An arginine in a loop of the target, an S24/S26 family peptidase from Opitutaceae, lay amid a cluster of acidic side chains supplied by a 78-residue minibinder. All structures here were modelled, and their binding effects predicted rather than measured.

Target sequence: MSLSQKIFTCIALAVFASSAATASHSASVKPVKWVRGIYVAETPAPKLIPENIVWSVAEAAAKAVKGTTLRGNGQSMQPLYQPGTVLVIAPSKFDDLKRGQTVVYYNSDSRPVAHVLVAKCKTGWRVAGLNNRAHDDEGVTSRNLFGVVIEAYQPINTTAVASAR

Starting binder: MSEEEREARRLMAETARRGLKSELEDDPEVFRLILQLGPGRYLVFEQQRNPEKPEEEYRRELREDMREVREIYDEAFA

Predicted complex (target, then binder):
């Protein structure tokens, strides 16, 4: 892996999207027509980090687990993760997944989505964004799993406070 | 106000006393309750209204589920 490839991947985006970009790959885990369920999201609390160092802190944490950094975008994981939160994703085997973890998977459009594991099914996991009224119309399988969120860094603007110095 | 909504609001009040966030959505299409249990921990309950299901059955299921929500909530702070 060249240094230039590492540089290009440090700004990759994860989607905190409502689900359902397309339905063509959703057949592995059937969507629930009328949601009825209880789950507990148990995922890393966001740590507030000055914007100017957030990427270096996140990349160091990712390196420690041979993982990846992704920036979240969208509203689907509020109130837990705000848009712009930098996530550290560790590789994980499908069989090691636990209910309530926040995982990143590739949806049918090959876009990374960061959502919560709600329920285990025979062939995968049903997932949902914390802020969404509906669960995702596709599931997490061994084929589309990218990894588990192990750290989250919410950048904060300390320029106003620092400039007062 | 239904007993289920009353219980949800009691849980929200308990959550607020702990300095934690909660949200309740109760409308003709959904009953959804989110209760923060800790910095990265959220208890989430959702029951969508199935229009093919009698009102009495929906209310019974909601009562059953809210009892489970209360149990999980209390265990989280035990």
């Amino acid at each position: 892996m060249s240094l230039s490839q590492k540089i290009f991947t440090c700004i990759a985006l994860a989607v905190f999207a409502s689900s359902a970009a397309t339905a063509s790959h959703s057949a592995s885990v059937k969507p629930v027509k009328w949601v009825r369920g209880i789950y507990v999201a148990e995922t890393p609390a966001p740590k507030l980090i000055p914007e100017n160092i957030v990427w270096s802190v996140a990349e160091a944490a990712a390196k420690a687990v041979k993982g990846t950094t992704l920036r979240g975008n969208g509203q689907s994981m509020q109130p837990l993760y705000q848009p712009g939160t930098v996530l550290v994703i560790a590789p994980s085997k499908f069989d090691d997944l636990k209910r309530g973890q926040t995982v990143v998977y590739y949806n049918s459009d090959s876009r990374p989505v960061a959502h919560v594991l709600v329920a285990k099914c025979k062939t995968g996991w049903r997932v949902a964004g914390l802020n969404n009224r509906a669960h995702d119309d596709e599931g997490v399988t061994s084929r589309n799993l990218f990894g588990v969120v192990i750290e989250a860094y919410q950048p904060i603007n300390t320029t106003a406070v620092a400039s007062a110095r | 106000m239904s007993e289920e909504e009353r219980e949800a609001r009691r849980l929200m009040a308990e959550t607020a006393r702990r300095g934690l966030k909660s949200e309740l959505e109760d409308d003709p299409e959904v009953f959804r309750l989110i209760l923060q249990l800790g910095p990265g921990r959220y208890l989430v309950f959702e029951q969508q209204r199935n229009p093919e299901k009698p009102e009495e059955e929906y209310r019974r299921e909601l009562r059953e589920d809210m009892r489970e929500v209360r149990e999980i909530y209390d265990e989280a702070f035990a």

That arginine, R133, formed salt bridges with binder E25, D27 and E29 and rested against binder V30. The binder's third strand paired with the target backbone at V35, G37, Y39 and A41, while its second helix covered target I38 and offered E61, E64 and D65 to target R36. Each round made one edit to the parent sequence, the best design up to that point.

## Round 1: Q47E

Binder Q47, on the third strand, lay against target R36 and was changed to glutamate. Owing to Q47E, the complex was predicted to weaken greatly, and the edit was dropped. E47 still met R36, but without a salt bridge. Binder Q48 lost its backbone pairing with target V35, and binder R41 and E46 no longer packed against target E42 and V35, respectively. The cost may have come from loosened strand pairing in this parent more than from the charge itself.

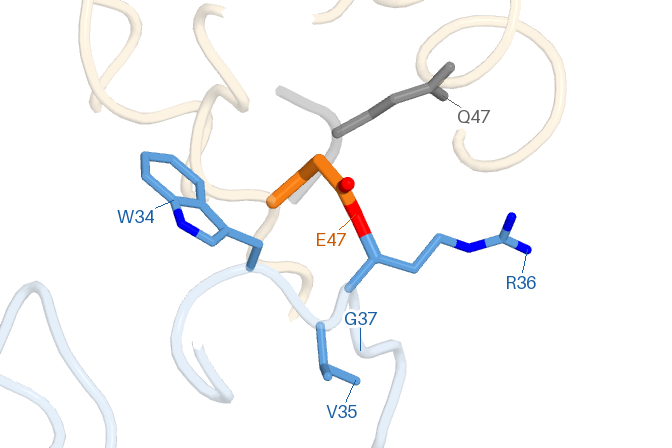
Q47E beside target W34, V35, R36 and G37, with the old side chain gray, the new one orange and target residues blue. Throughout, dashed lines are the polar contacts of just the one model drawn; the description keeps to bonds found in a majority of the models.

## Round 2: D65R

D65R reversed the charge of a binder helix residue that was salt-bridged to target R36. Applied to this binder, the edit was predicted to be highly detrimental, and it was discarded. R65 contacted target I38 instead, binder Q47 lost R36, and binder E46 and Q48 lost contacts with target V35. Repulsion between the arginines probably disturbed the neighbouring strand as well.

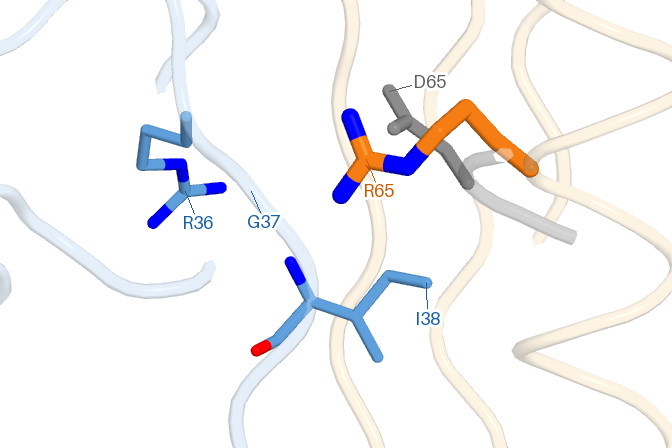
D65R beside target R36, G37 and I38.

## Round 3: E23Q

Binder E23, on the first strand, had no consistent target contact and was replaced by its neutral amide. Given E23Q, binding was expected to improve, and the edit entered the parent sequence. Q23 only grazed target N131, while binder E46 gained a hydrogen bond to target H135. A neutral group may have been easier to place beside this loop, where the binder was already rich in acids.

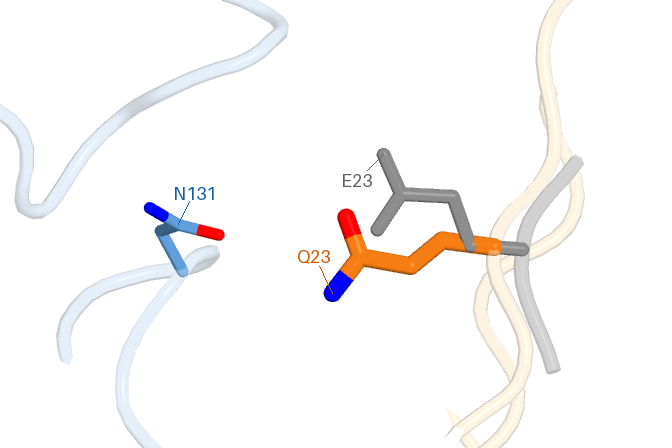
E23Q beside target N131.

## Round 4: V44Y

Binder V44, midway along the third strand, met target Y39 through both backbone hydrogen bonding and packing. As for V44Y, it was predicted to hurt binding severely, and valine stayed. The variant could not be placed reliably on the target, so its contacts were unknown. Valine favors strand geometry, and a tyrosine ring was plausibly too bulky for the space beside Y39.

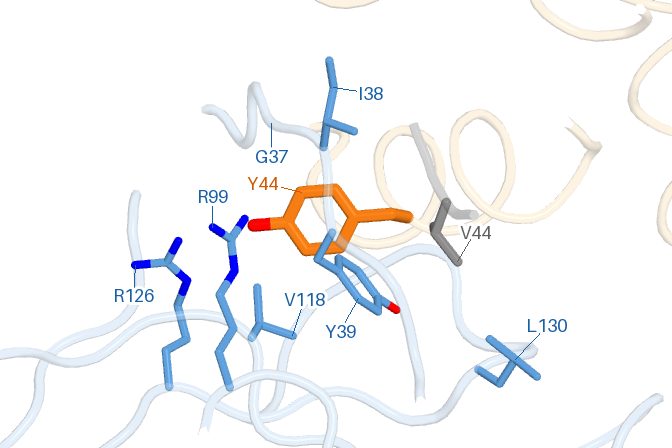
V44Y laid onto the parent's pose, with nearby target residues including G37, I38, Y39 and L130.

## Round 5: R49F

Binder R49, a loop residue at the fringe of target W34, became phenylalanine. Bearing R49F, the binder was predicted to bind about as strongly as before, and the parent sequence stood. F49 also merely brushed W34, which suggested that the rings did not stack. A new hydrogen bond from binder N50 to W34 and a salt bridge from binder E52 to target K33 brought no clear advantage.

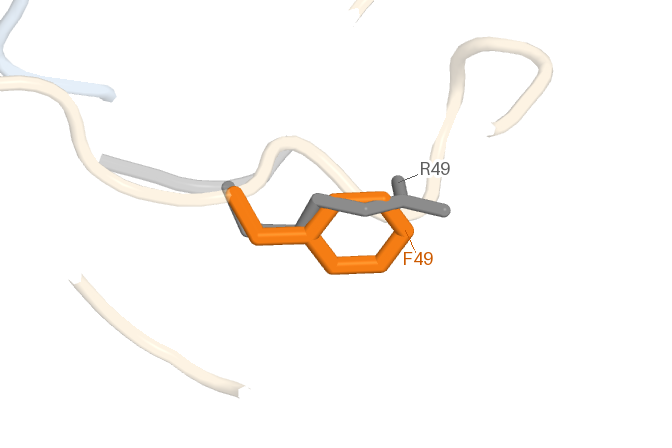
R49F, with no target residue close enough to be drawn.

## Round 6: N50D

Binder N50, in the same loop, rested on target W34 and was changed to aspartate. Owing to N50D, the modelled complex weakened sharply, and asparagine was retained. D50 still lay against W34, and binder L37 regained contact with target V40, so the contacts did not explain the loss. One possibility was the cost of partly shielding a charge from water beside the indole ring.

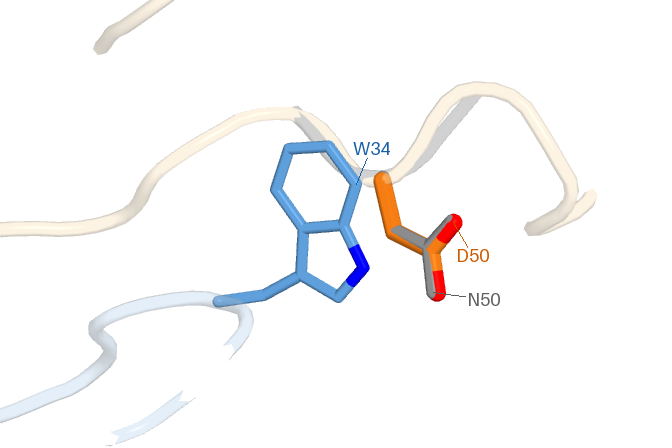
N50D beside target W34, with the old binder laid onto the new pose.

## Round 7: K21S

K21S shortened a binder loop residue that just reached target P79. Applied to the parent sequence, the edit was predicted to benefit binding, and it was carried forward. S21 made no persistent contact with the target, so no new interaction accounted for the gain. Withdrawing a flexible, charged chain from the edge of a nonpolar patch may have helped.

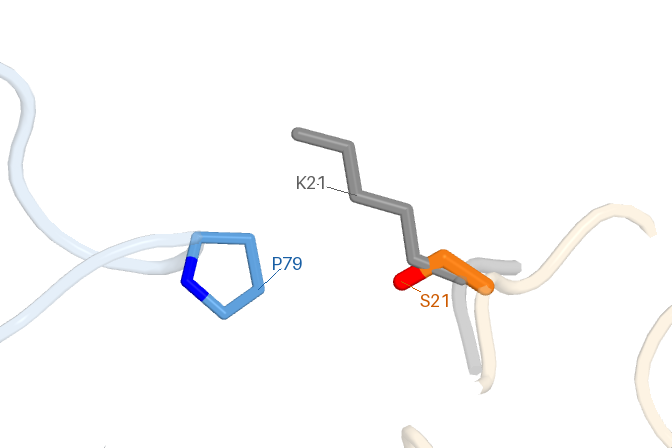
K21S beside target P79.

## Round 8: E46T

Binder E46, on the third strand, touched target V35, paired with the backbone of G37 and hydrogen-bonded to H135. Given its replacement by threonine, stronger binding was expected, and E46T joined the parent sequence. T46 kept the V35 and G37 contacts but not the bond to H135, and binder Q48 lost its bond to the backbone of target R133. Binder R32 now packed against R133, and Q48 against target W34. Threonine's branched, strand-favoring side chain probably suited the pairing well enough to outweigh the lost bonds.

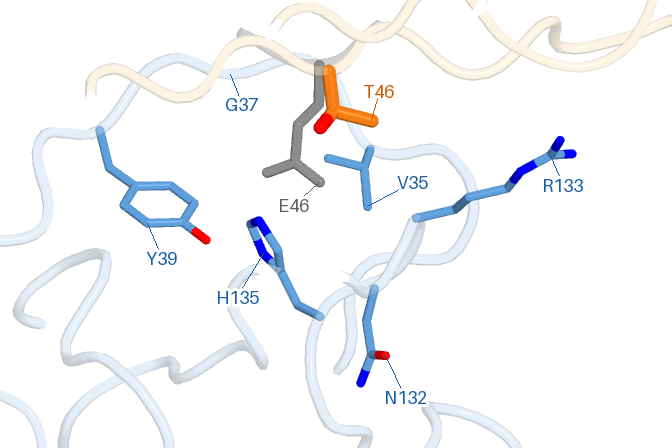
E46T among target V35, G37, Y39, N132, R133 and H135.

## Round 9: R41A

Binder R41, at the start of the third strand, lay along target E42 and formed a salt bridge with it. Bearing R41A, the binder was predicted to bind far less strongly, and the edit was rejected. No dependable pose emerged. Alanine offered neither the charge nor the long chain, either of which may have secured this end of the strand.

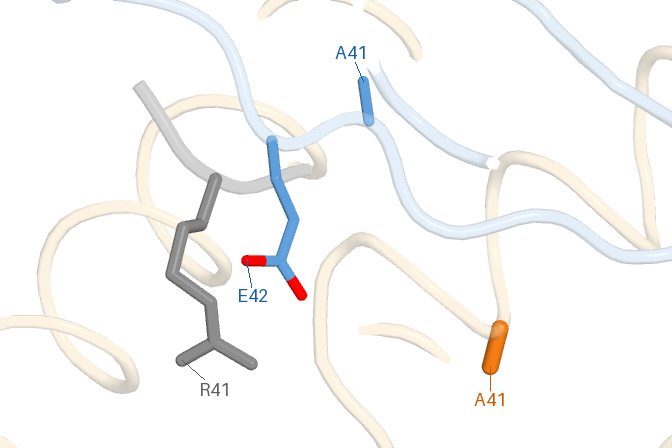
R41A laid onto the parent's pose, beside target A41 and E42.

## Round 10: Y42M

Binder Y42 paired with the backbone of target A41 and covered a nonpolar patch of target P79, L80 and L130. For Y42M, the prediction was little change in binding, and tyrosine stayed. M42 kept the backbone bond and reached P79 and L130, though not L80. A flexible hydrophobic chain apparently covered enough of the patch to stand in for the ring.

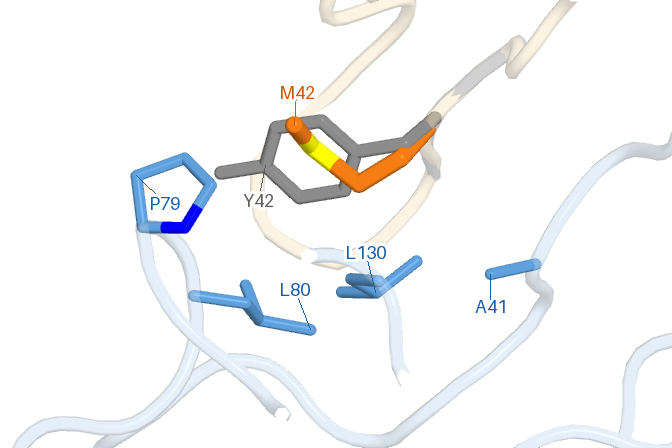
Y42M beside target A41, P79, L80 and L130.

## Round 11: E61L

Binder E61, on the second helix, lay against target R36 in a salt bridge and was changed to leucine. With E61L, the complex was predicted to hold much as before, and the edit was not adopted. L61 preserved the packing without the bridge, and binder E29 lost its bridge to target R133. Binder E64 and D65 presumably supplied enough countercharge for R36.

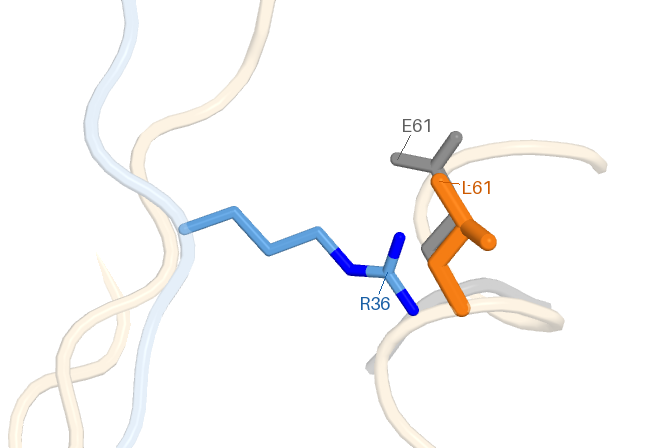
E61L beside target R36.

## Round 12: Y42H

Y42H put a smaller, more polar ring where the binder's tyrosine covered target P79, L80 and L130. Applied to this binder, the edit was predicted to be roughly neutral, leaving the parent sequence in place. H42 retained the backbone bond to target A41 and contact with L80 and L130, but lost P79. As with methionine, partial coverage seemed sufficient.

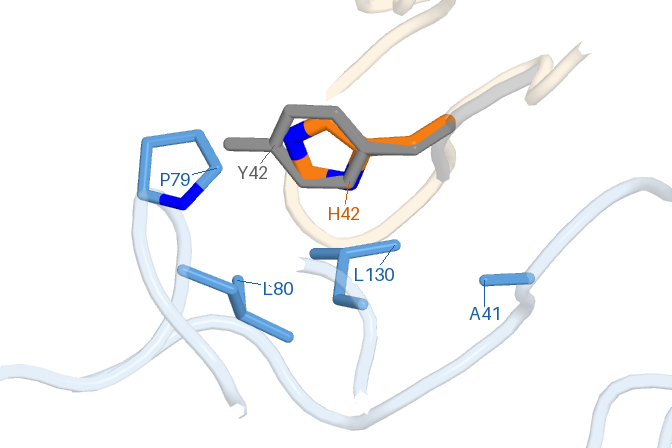
Y42H beside target A41, P79, L80 and L130.

## Round 13: V69Y

Binder V69, on the second helix, touched target I38 and was enlarged to tyrosine. Given V69Y, binding was expected to be essentially unaltered, and valine was kept. Y69 stayed on I38, joined by binder L43 and I72, while binder R41 lost its salt bridge to target E42. There seemed to be room for a ring here, with the added packing perhaps offsetting the lost bridge.

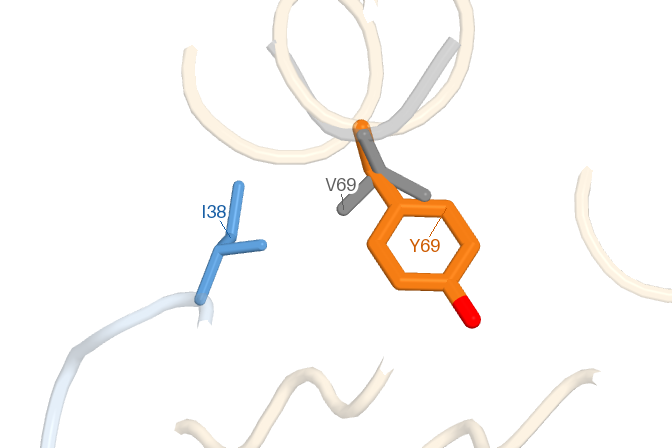
V69Y beside target I38.

## Round 14: Q47E

Binder Q47 still lay against target R36 when Q47E was tried again, now alongside E23Q, K21S and E46T. This time the edit made little predicted difference to binding, and it was not carried forward. E47 touched R36, binder D65 lost its packing there, and the backbone pairing at target V35 survived. The newer parent may have held its strand more securely, although no single earlier edit could be credited.

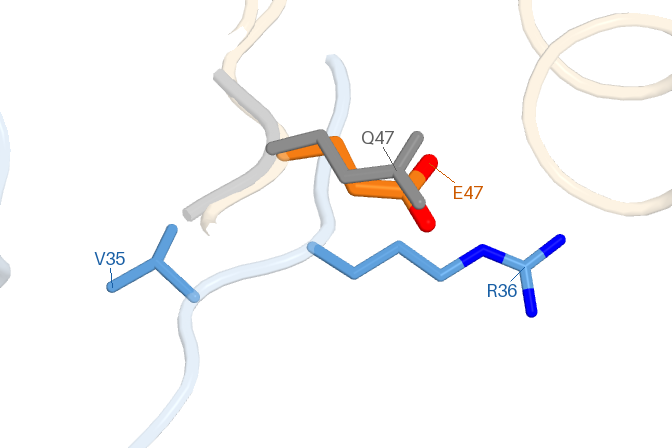
Q47E beside target V35 and R36.

## Round 15: V30R

Binder V30, on the second strand, sat against target R133 and was replaced by arginine. Bearing V30R, the binder had much weaker predicted binding, and the edit was set aside. R30 brought a positive charge close to R133. Binder R32 lost its contacts with target N132 and R133, and binder T46 no longer packed against target V35. Repulsion within the acidic cluster was the likely cause, perhaps compounded by bulk.

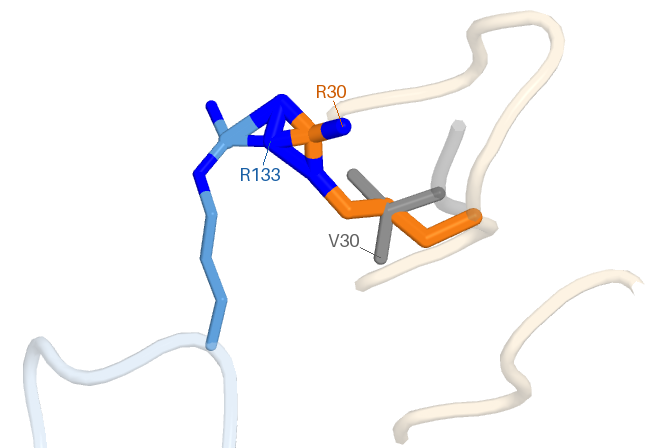
V30R beside target R133.

## Round 16: I72M

Binder I72, on the second helix, skimmed target I38 and V40 and was changed to methionine. With I72M, the computed strength of the complex stayed about the same, and isoleucine remained. M72 and binder L43 both settled against I38. As in round 13, extra packing seemed to add little on a residue that was already covered.

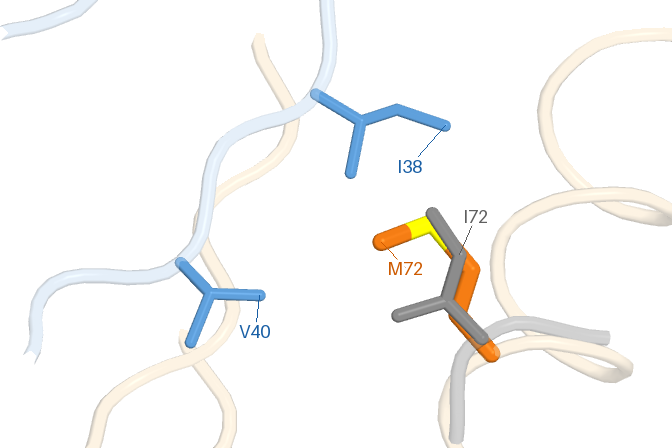
I72M beside target I38 and V40.

## The resulting design

The best design carried E23Q, K21S and E46T, and its predicted binding was far better than that of the starting binder.

Final binder: MSEEEREARRLMAETARRGLSSQLEDDPEVFRLILQLGPGRYLVFTQQRNPEKPEEEYRRELREDMREVREIYDEAFA

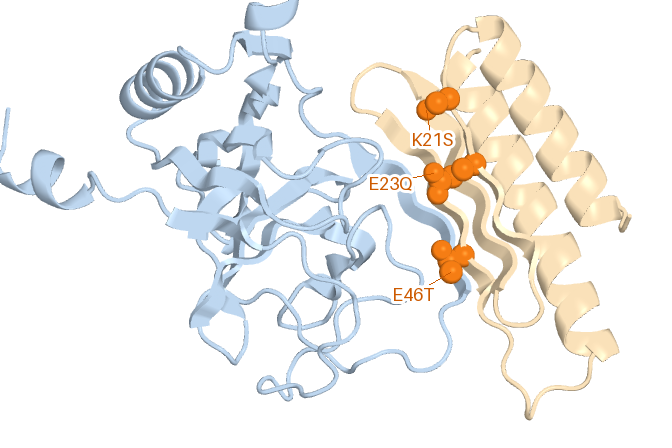
The whole final complex, with the target pale blue, the binder pale orange and the side chains that differ from the start as orange spheres.

The predictions favored a binder strand that paired with the target backbone from V35 to T43, through binder positions 40, 42, 44, 46 and 48. Along it they preferred arginine at 41, facing target E42, and compact, branched residues at 44 and 46. Position 42 accepted tyrosine, methionine or histidine over the nonpolar patch, and glutamine was the safer choice at 47. At the rim, uncharged S21 and Q23 were preferred to the original charged residues.

The favored designs also surrounded both target arginines with acids: binder E25, D27 and E29, with a small nonpolar V30, at R133, and binder D65 and its neighbours at R36, where the charge at 61 was dispensable. More packing on target I38 earned no clear gain. The changes to avoid, by these predictions, were a positive charge beside either arginine, a large ring at binder position 44, truncation of binder R41, and aspartate at position 50 against target W34.